# Mutating a minibinder against a Methanocorpusculum DUF5640 protein

The target is a DUF5640 domain-containing protein from Methanocorpusculum.

Target sequence: MTSKTDEIVGTWHADQEYYDHGTYFNLKYVFALDGTVTEFWYDVNDGTLQKQFDLIWEKDSDGEYTLNDGKDFRKYTISNDNLCDVDFSLYYHRG

Starting binder sequence: SERLKEIRKKIEKLIEKAEKKEGINRKKGLKALKEMVKGMDYEEIADFYLPLRRLFKLIRKLP

Here is the predicted structure of the unmutated complex.
């Protein structure tokens, strides 16, 4: 059903590890067609889920999206099968 | 390292200003924050991601 699925829908994995309070994390996003996004943080050492955040997404234009966590907006873009967190120029790949 | 300590101090100072709403507004705060991020590499940004995300949120709420 490729013609009815948005490019952003699916699973994205961060290209780099994230640090918080002595621990490094692998980040995963799951974008759903219904406009929901889940951001998962997994401990790199044992693979356990440590943090989860729920957001919503809206498409602004071709390849441009806004994510909303209820308190703030984040701009994300897709180009050449890479998702980018625009504020930080941090990249995610499909998985 | 000395570089990471400098970055941490800059972030903490901006968070303090934003929380106290002293000497900073949304426009000036966003400009300063974006310039700081521009000067950081990917490893540094990822190391400070949560504090930086919090700082964006605080500054965007300023008048």
């Amino acid at each position: 059903m490729t013609s009815k699925t948005d490019e952003i829908v699916g699973t994205w994995h961060a290209d780099q590890e994230y640090y918080d309070h002595g621990t490094y994390f692998n980040l995963k996003y799951v974008f759903a067609l219904d406009g929901t996004v889940t951001e998962f943080w997994y401990d790199v050492n044992d693979g356990t889920l440590q943090k989860q955040f729920d957001l919503i997404w809206e498409k602004d234009s071709d390849g441009e999206y806004t994510l909303n966590d209820g308190k703030d907006f984040r701009k994300y873009t897709i180009s050449n099968d890479n998702l980018c967190d625009v504020d930080f120029s941090l990249y995610y790949h499909r998985g | 390292s000395e570089r990471l300590k400098e970055i941490r101090k800059k972030i903490e100072k901006l968070i303090e200003k934003a929380e106290k709403k002293e000497g900073i507004n949304r426009k000036k705060g966003l400009k300063a924050l974006k310039e700081m991020v521009k000067g950081m590499d990917y490893e540094e940004i990822a190391d400070f991601y949560l504090p930086l995300r919090r700082l964006f949120k605080l500054i965007r709420k300023l008048p």

All structures and binding outcomes described here are computed predictions, not measurements.

## Round 1: R53L

R53, on the binder's third helix, forms salt bridges with target D85 and D87 and lies against target F88 and the like-charged R74. With R53L in place, predicted binding is far weaker than for the starting design, which remains the current lead. The mutant has no reliable bound position. Leucine cannot pair with the aspartates, which probably explains the loss.

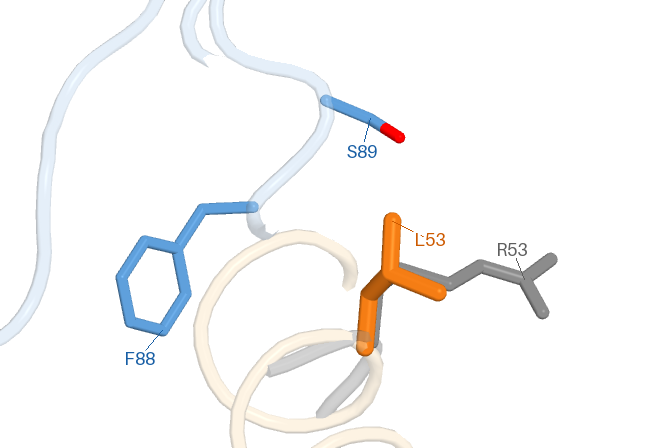
R53L near target F88 and S89, with the old binder overlaid on the new pose, the old side chain gray, the new one orange and target residues blue. Only one of the repeated predictions is pictured each time, with dashes for its possible hydrogen bonds; the text goes by what most predictions agree on, which may be fewer bonds.

## Round 2: Y49A+L50M

On the same helix, Y49 contacts target Y18, W41, F88 and L90, while L50 meets target D20 and W41. Assessed with Y49A+L50M, the binder is predicted to underperform the current lead by a wide margin. Its placement becomes uncertain. Removing a large ring from an aromatic patch is a plausible cause, although neither mutation is tested alone.

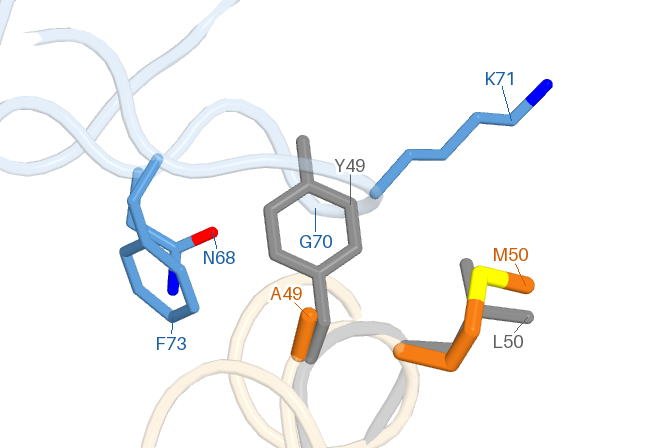
Y49A+L50M with target N68, G70, K71 and F73, the old binder overlaid on the new pose.

## Round 3: K61Y

K61, near the end of the third helix, only grazes target K71. The mutation under evaluation is K61Y, and the result is predicted to bind about as tightly as the current lead. The tyrosine forms a hydrogen bond to the backbone of target K71. Such a peripheral bond may add little because it competes with water, and the lead keeps K61.

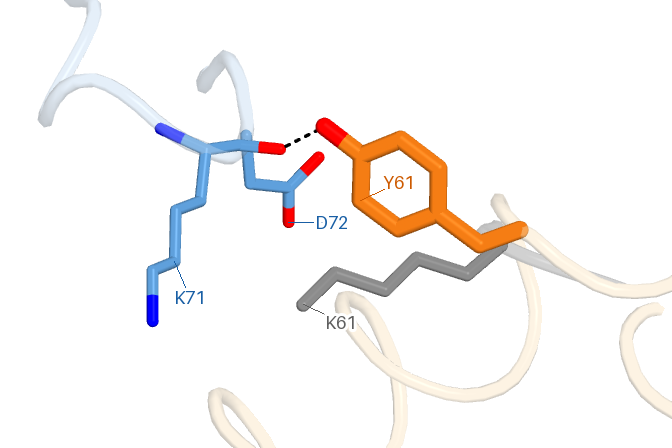
K61Y with target K71 and D72.

## Round 4: D47L+R53D

The binder is changed by D47L+R53D, replacing a third-helix aspartate that rests against target Y19 and the arginine that pairs with target D85 and D87. What follows is a large predicted impairment of binding. No dependable complex emerges. An aspartate at position 53 would likely repel the target's carboxylates, but its effect cannot be separated from that of D47L.

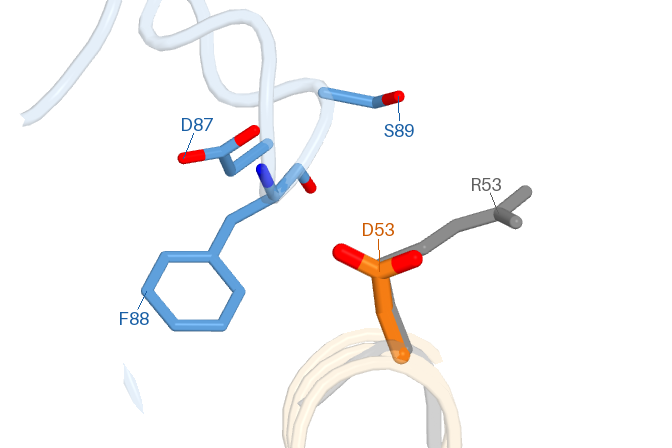
R53D with target D87, F88 and S89, the old binder superimposed on the new pose.

## Round 5: R53Y

R53Y puts an aromatic ring where the binder's arginine touches target R74 and F88 and bridges to D85 and D87. With it in place, modelled binding is much weaker than for the current lead. The binder cannot be placed with confidence, suggesting that a ring and a hydroxyl are poor substitutes for a positive charge here.

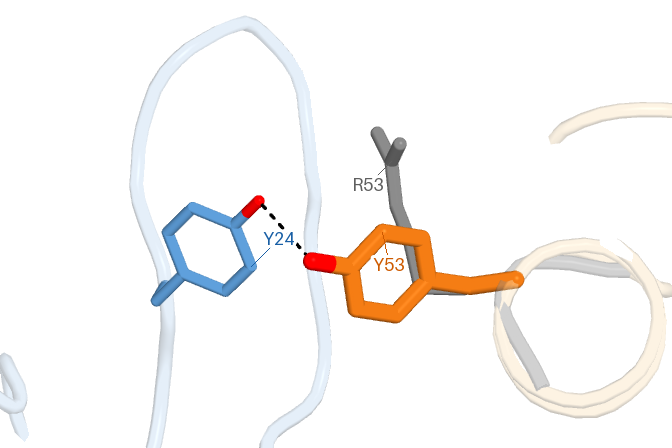
R53Y with target Y24, the old binder overlaid on the new pose.

## Round 6: A46I

A46, early in the third helix, sits against target Y18, and its backbone hydrogen-bonds to that of target Y19. Assessed with A46I, the binder is expected to fall far short of the current lead. Its bound arrangement is unresolved. Where two backbones approach this closely, there is probably too little room for a branched side chain.

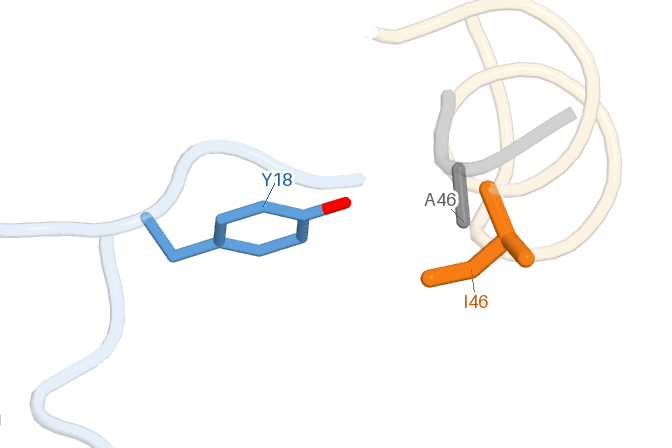
A46I with target Y18, the old binder superimposed on the new pose.

## Round 7: R53W

Under evaluation next is R53W, which gives the largest aromatic side chain to the position facing target R74, D85, D87 and F88. The result is predicted to be a far looser binder than the current lead, still the starting design. No trustworthy pose is found. Bulk apparently cannot stand in for arginine's charge and reach.

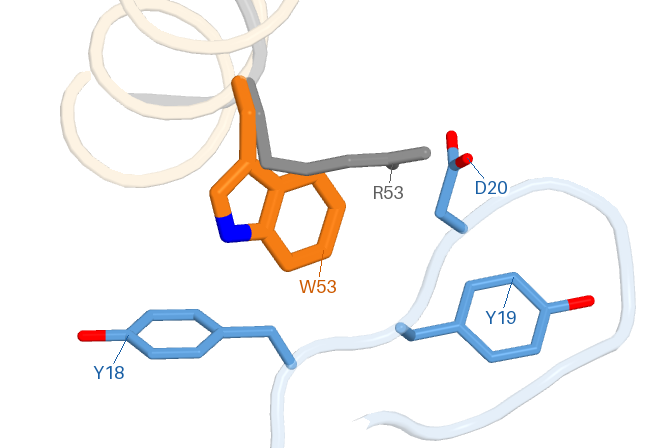
R53W with target Y18, Y19 and D20, the old binder overlaid on the new pose.

## Round 8: D47H

The binder is changed by D47H, at the aspartate lying against target Y19. What follows is a predicted enhancement of binding, and this variant becomes the current lead. H47 touches the same tyrosine, so the contacts alone do not explain the gain. An imidazole may suit an aromatic neighbor better than a carboxylate does, and shedding negative charge may help against an acidic target.

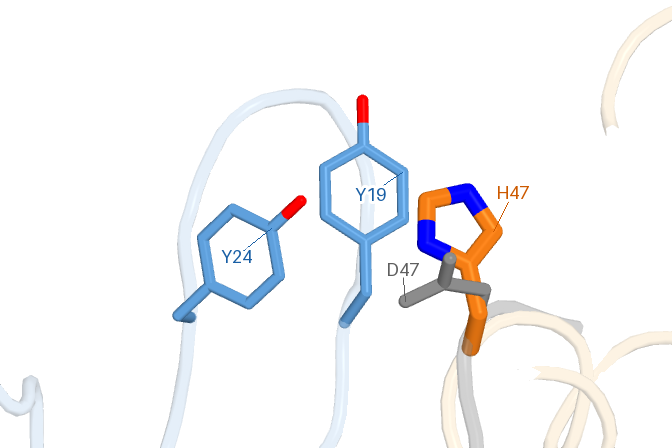
D47H with target Y19 and Y24.

## Round 9: L52K

L52, midway along the third helix, makes a nonpolar contact with target F88. With L52K in place, computed binding is far weaker than for the current lead. The mutant lacks a well-defined docking position. A likely reason is the cost of placing a charged amine where leucine helped cover a hydrophobic ring.

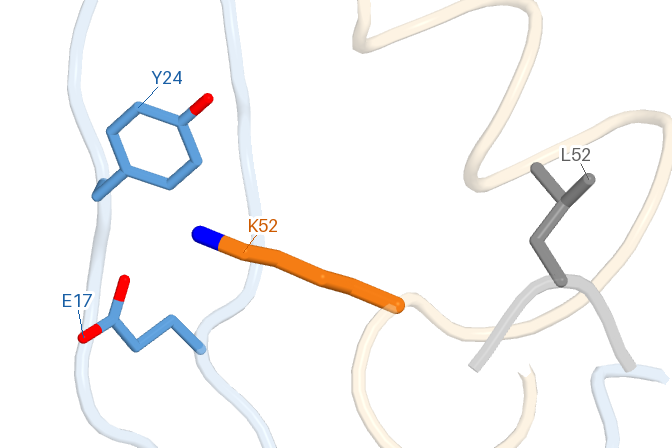
L52K with target E17 and Y24, the old binder superimposed on the new pose.

## Round 10: I45T

I45, near the start of the third helix, touches target F88 and L90. Assessed with I45T, the binder is predicted to outperform the current lead and replaces it, now carrying I45T+D47H.

T45 keeps the same partners, but contacts shift elsewhere. Binder A46 gains contact with target Q16 and loses its backbone hydrogen bond to target Y19. Binder R60 loses its salt bridge to target D87 and its close packing against target D72, though it still pairs with D72 by charge. The smaller threonine may let the helix settle differently, but these changes offer no clear explanation.

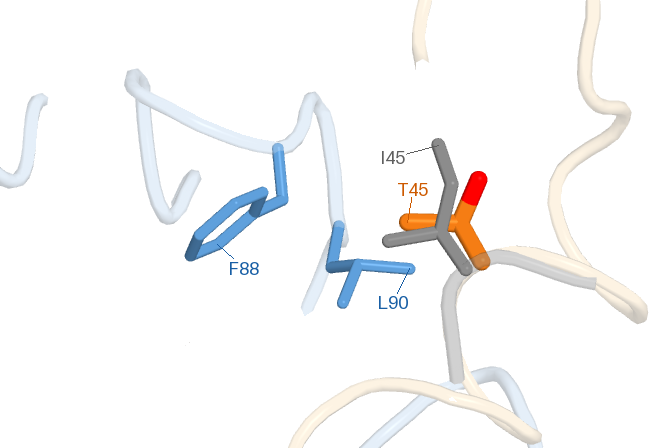
I45T with target F88 and L90.

## Round 11: R53L+R60Q

Binder R53 pairs with target D85 and D87. Two turns along, R60 pairs with target D72, touches target F73 and hydrogen-bonds to its backbone. The combination evaluated is R53L+R60Q, and it is predicted to bind far more loosely than the current lead. L53 retains contact only with target R74, and Q60 has no persistent partner. Lost charge pairing probably accounts for the drop, though each mutation's share is unknown.

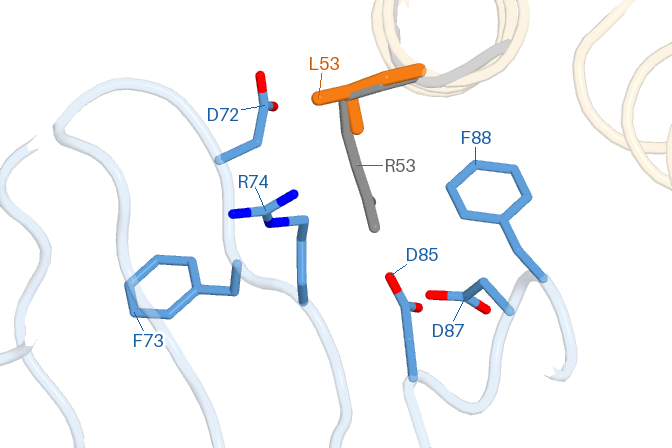
R53L with target D72, F73, R74, D85, D87 and F88.

## Round 12: R60A

The binder is changed by R60A alone, trimming the side chain that engages target D72 and F73. The predicted consequence is impaired binding. A60 makes no lasting contact, and a salt bridge gained between binder K57 and target D69 does not make up the difference. The decline is milder than for substitutions of R53, suggesting that R60 is a secondary anchor.

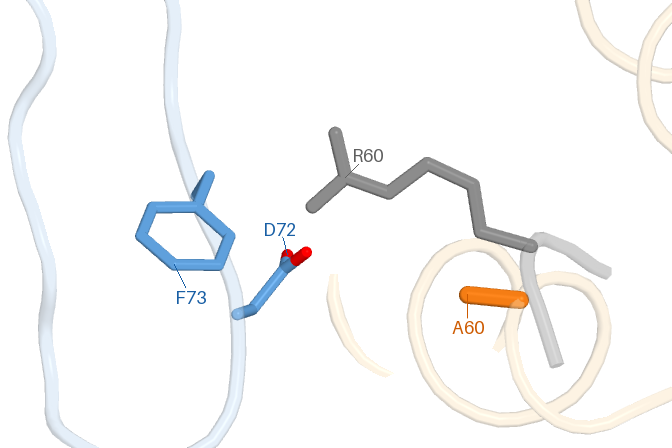
R60A with target D72 and F73.

## Round 13: L50Y

Binder L50 lies against target D20 and W41. With L50Y in place, predicted binding is much weaker than for the current lead. Y50 still touches W41 and hydrogen-bonds to target E39, while binder H47 gains a hydrogen bond to target Y24. However, hydrogen bonds from binder Y49 to target R74 and from binder R60 to the target F73 backbone disappear. The larger ring may nudge the helix away from more valuable interactions.

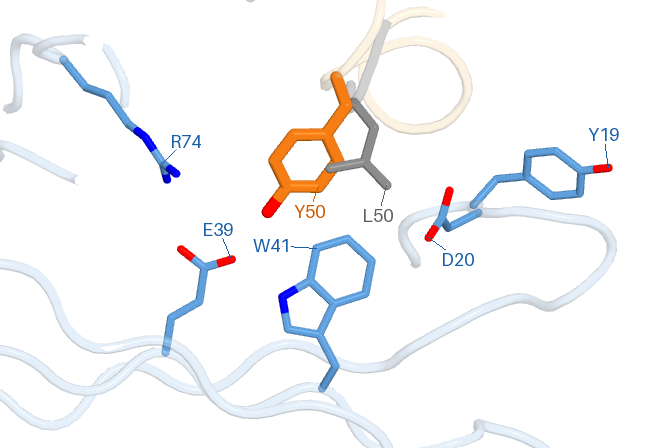
L50Y with target Y19, D20, E39, W41 and R74.

## Round 14: L50H

L50H replaces the same leucine, beside target D20 and W41, with a compact polar ring. On assessment, the binder is predicted to underperform the current lead severely. H50 keeps both neighbors and adds a hydrogen bond to D20. Binder Y42 gains contact with target S89, and binder A46 trades target Q16 for its earlier backbone bond to target Y19, while binder Y49 loses a hydrogen bond to target D85. Both rings tried at position 50 thus disturb Y49, hinting that leucine's shape matters more than an added polar contact.

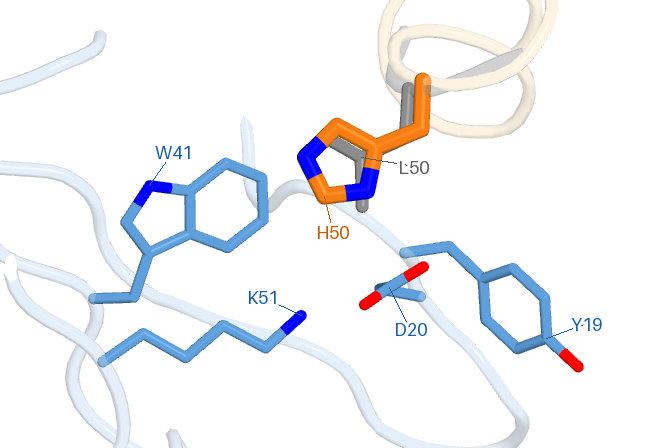
L50H with target Y19, D20, W41 and K51.

## Round 15: R53H+R60E

Here the evaluation concerns R53H+R60E, replacing the arginine paired with target D85 and D87 and the one paired with target D72. The result is a far looser predicted binder than the current lead. No convincing bound structure appears. Histidine is short and mostly neutral, and glutamate would face a like charge, so either mutation could contribute.

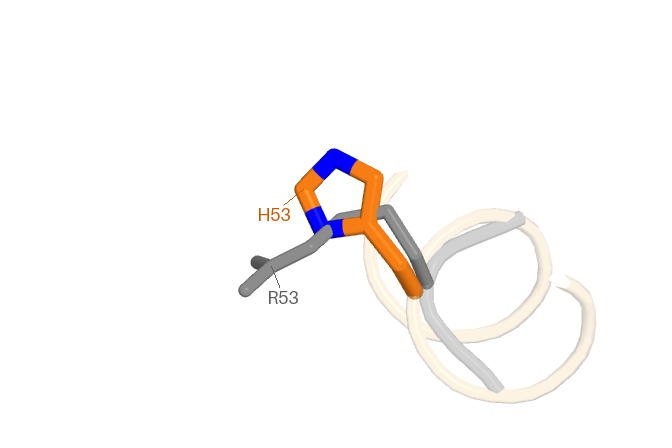
R53H, with the old binder overlaid on the new pose and no target residue near enough to draw.

## Round 16: F56L+K57R

Late in the third helix, F56 contacts target D87 and F88, and K57 touches target D72. The binder is changed by F56L+K57R. Enhanced binding is predicted, and both mutations join the current lead.

L56 keeps the phenylalanine's partners. R57 lies against target D72 and K71, despite sharing the lysine's charge, and binder R60 regains its salt bridge to target D87. A smaller residue at position 56 may make room for that bridge, or arginine may fit the target loop better, but neither mutation can be credited alone.

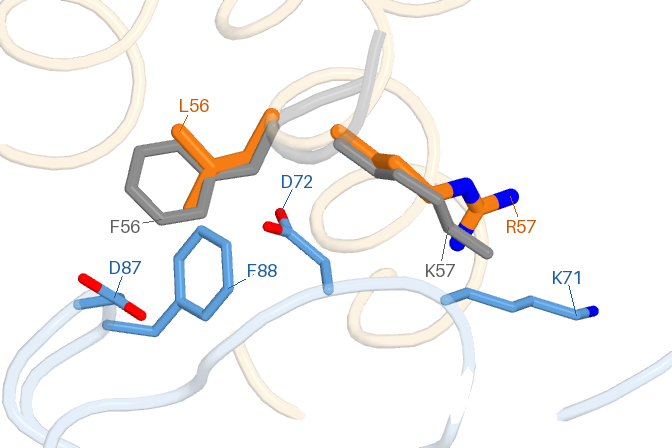
F56L+K57R with target K71, D72, D87 and F88.

## The final design and what the target favors

The best design of the series carries I45T+D47H+F56L+K57R. It is predicted to bind far better than the starting design, with a confidently modelled interface.

Final binder sequence: SERLKEIRKKIEKLIEKAEKKEGINRKKGLKALKEMVKGMDYEETAHFYLPLRRLLRLIRKLP

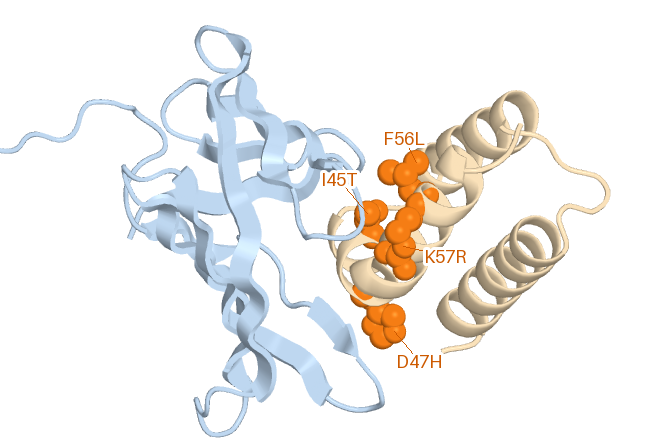
The whole final complex, with the target pale blue, the binder pale orange and side chains that differ from the start shown as orange spheres.

The predictions favor a helix that covers the target's aromatic patch and brings positive charge to the adjoining aspartates. The clearest preference is for arginine at binder position 53, facing target D85 and D87, supported by arginine at 60, facing target D72 and D87. Over the patch, the favored binder has leucine at 50 against target W41, leucine at 52 against target F88, and a small alanine at 46 beside target Y18. Binder Y49 spans this surface and appears central, although it is never mutated alone.

Around that core, the predictions prefer threonine at binder position 45, histidine at 47, and leucine at 56 together with arginine at 57. They argue against removing the charge at 53 or 60, adding bulk at 46, placing lysine at 52, or putting a polar ring at 50, even one that makes a new hydrogen bond.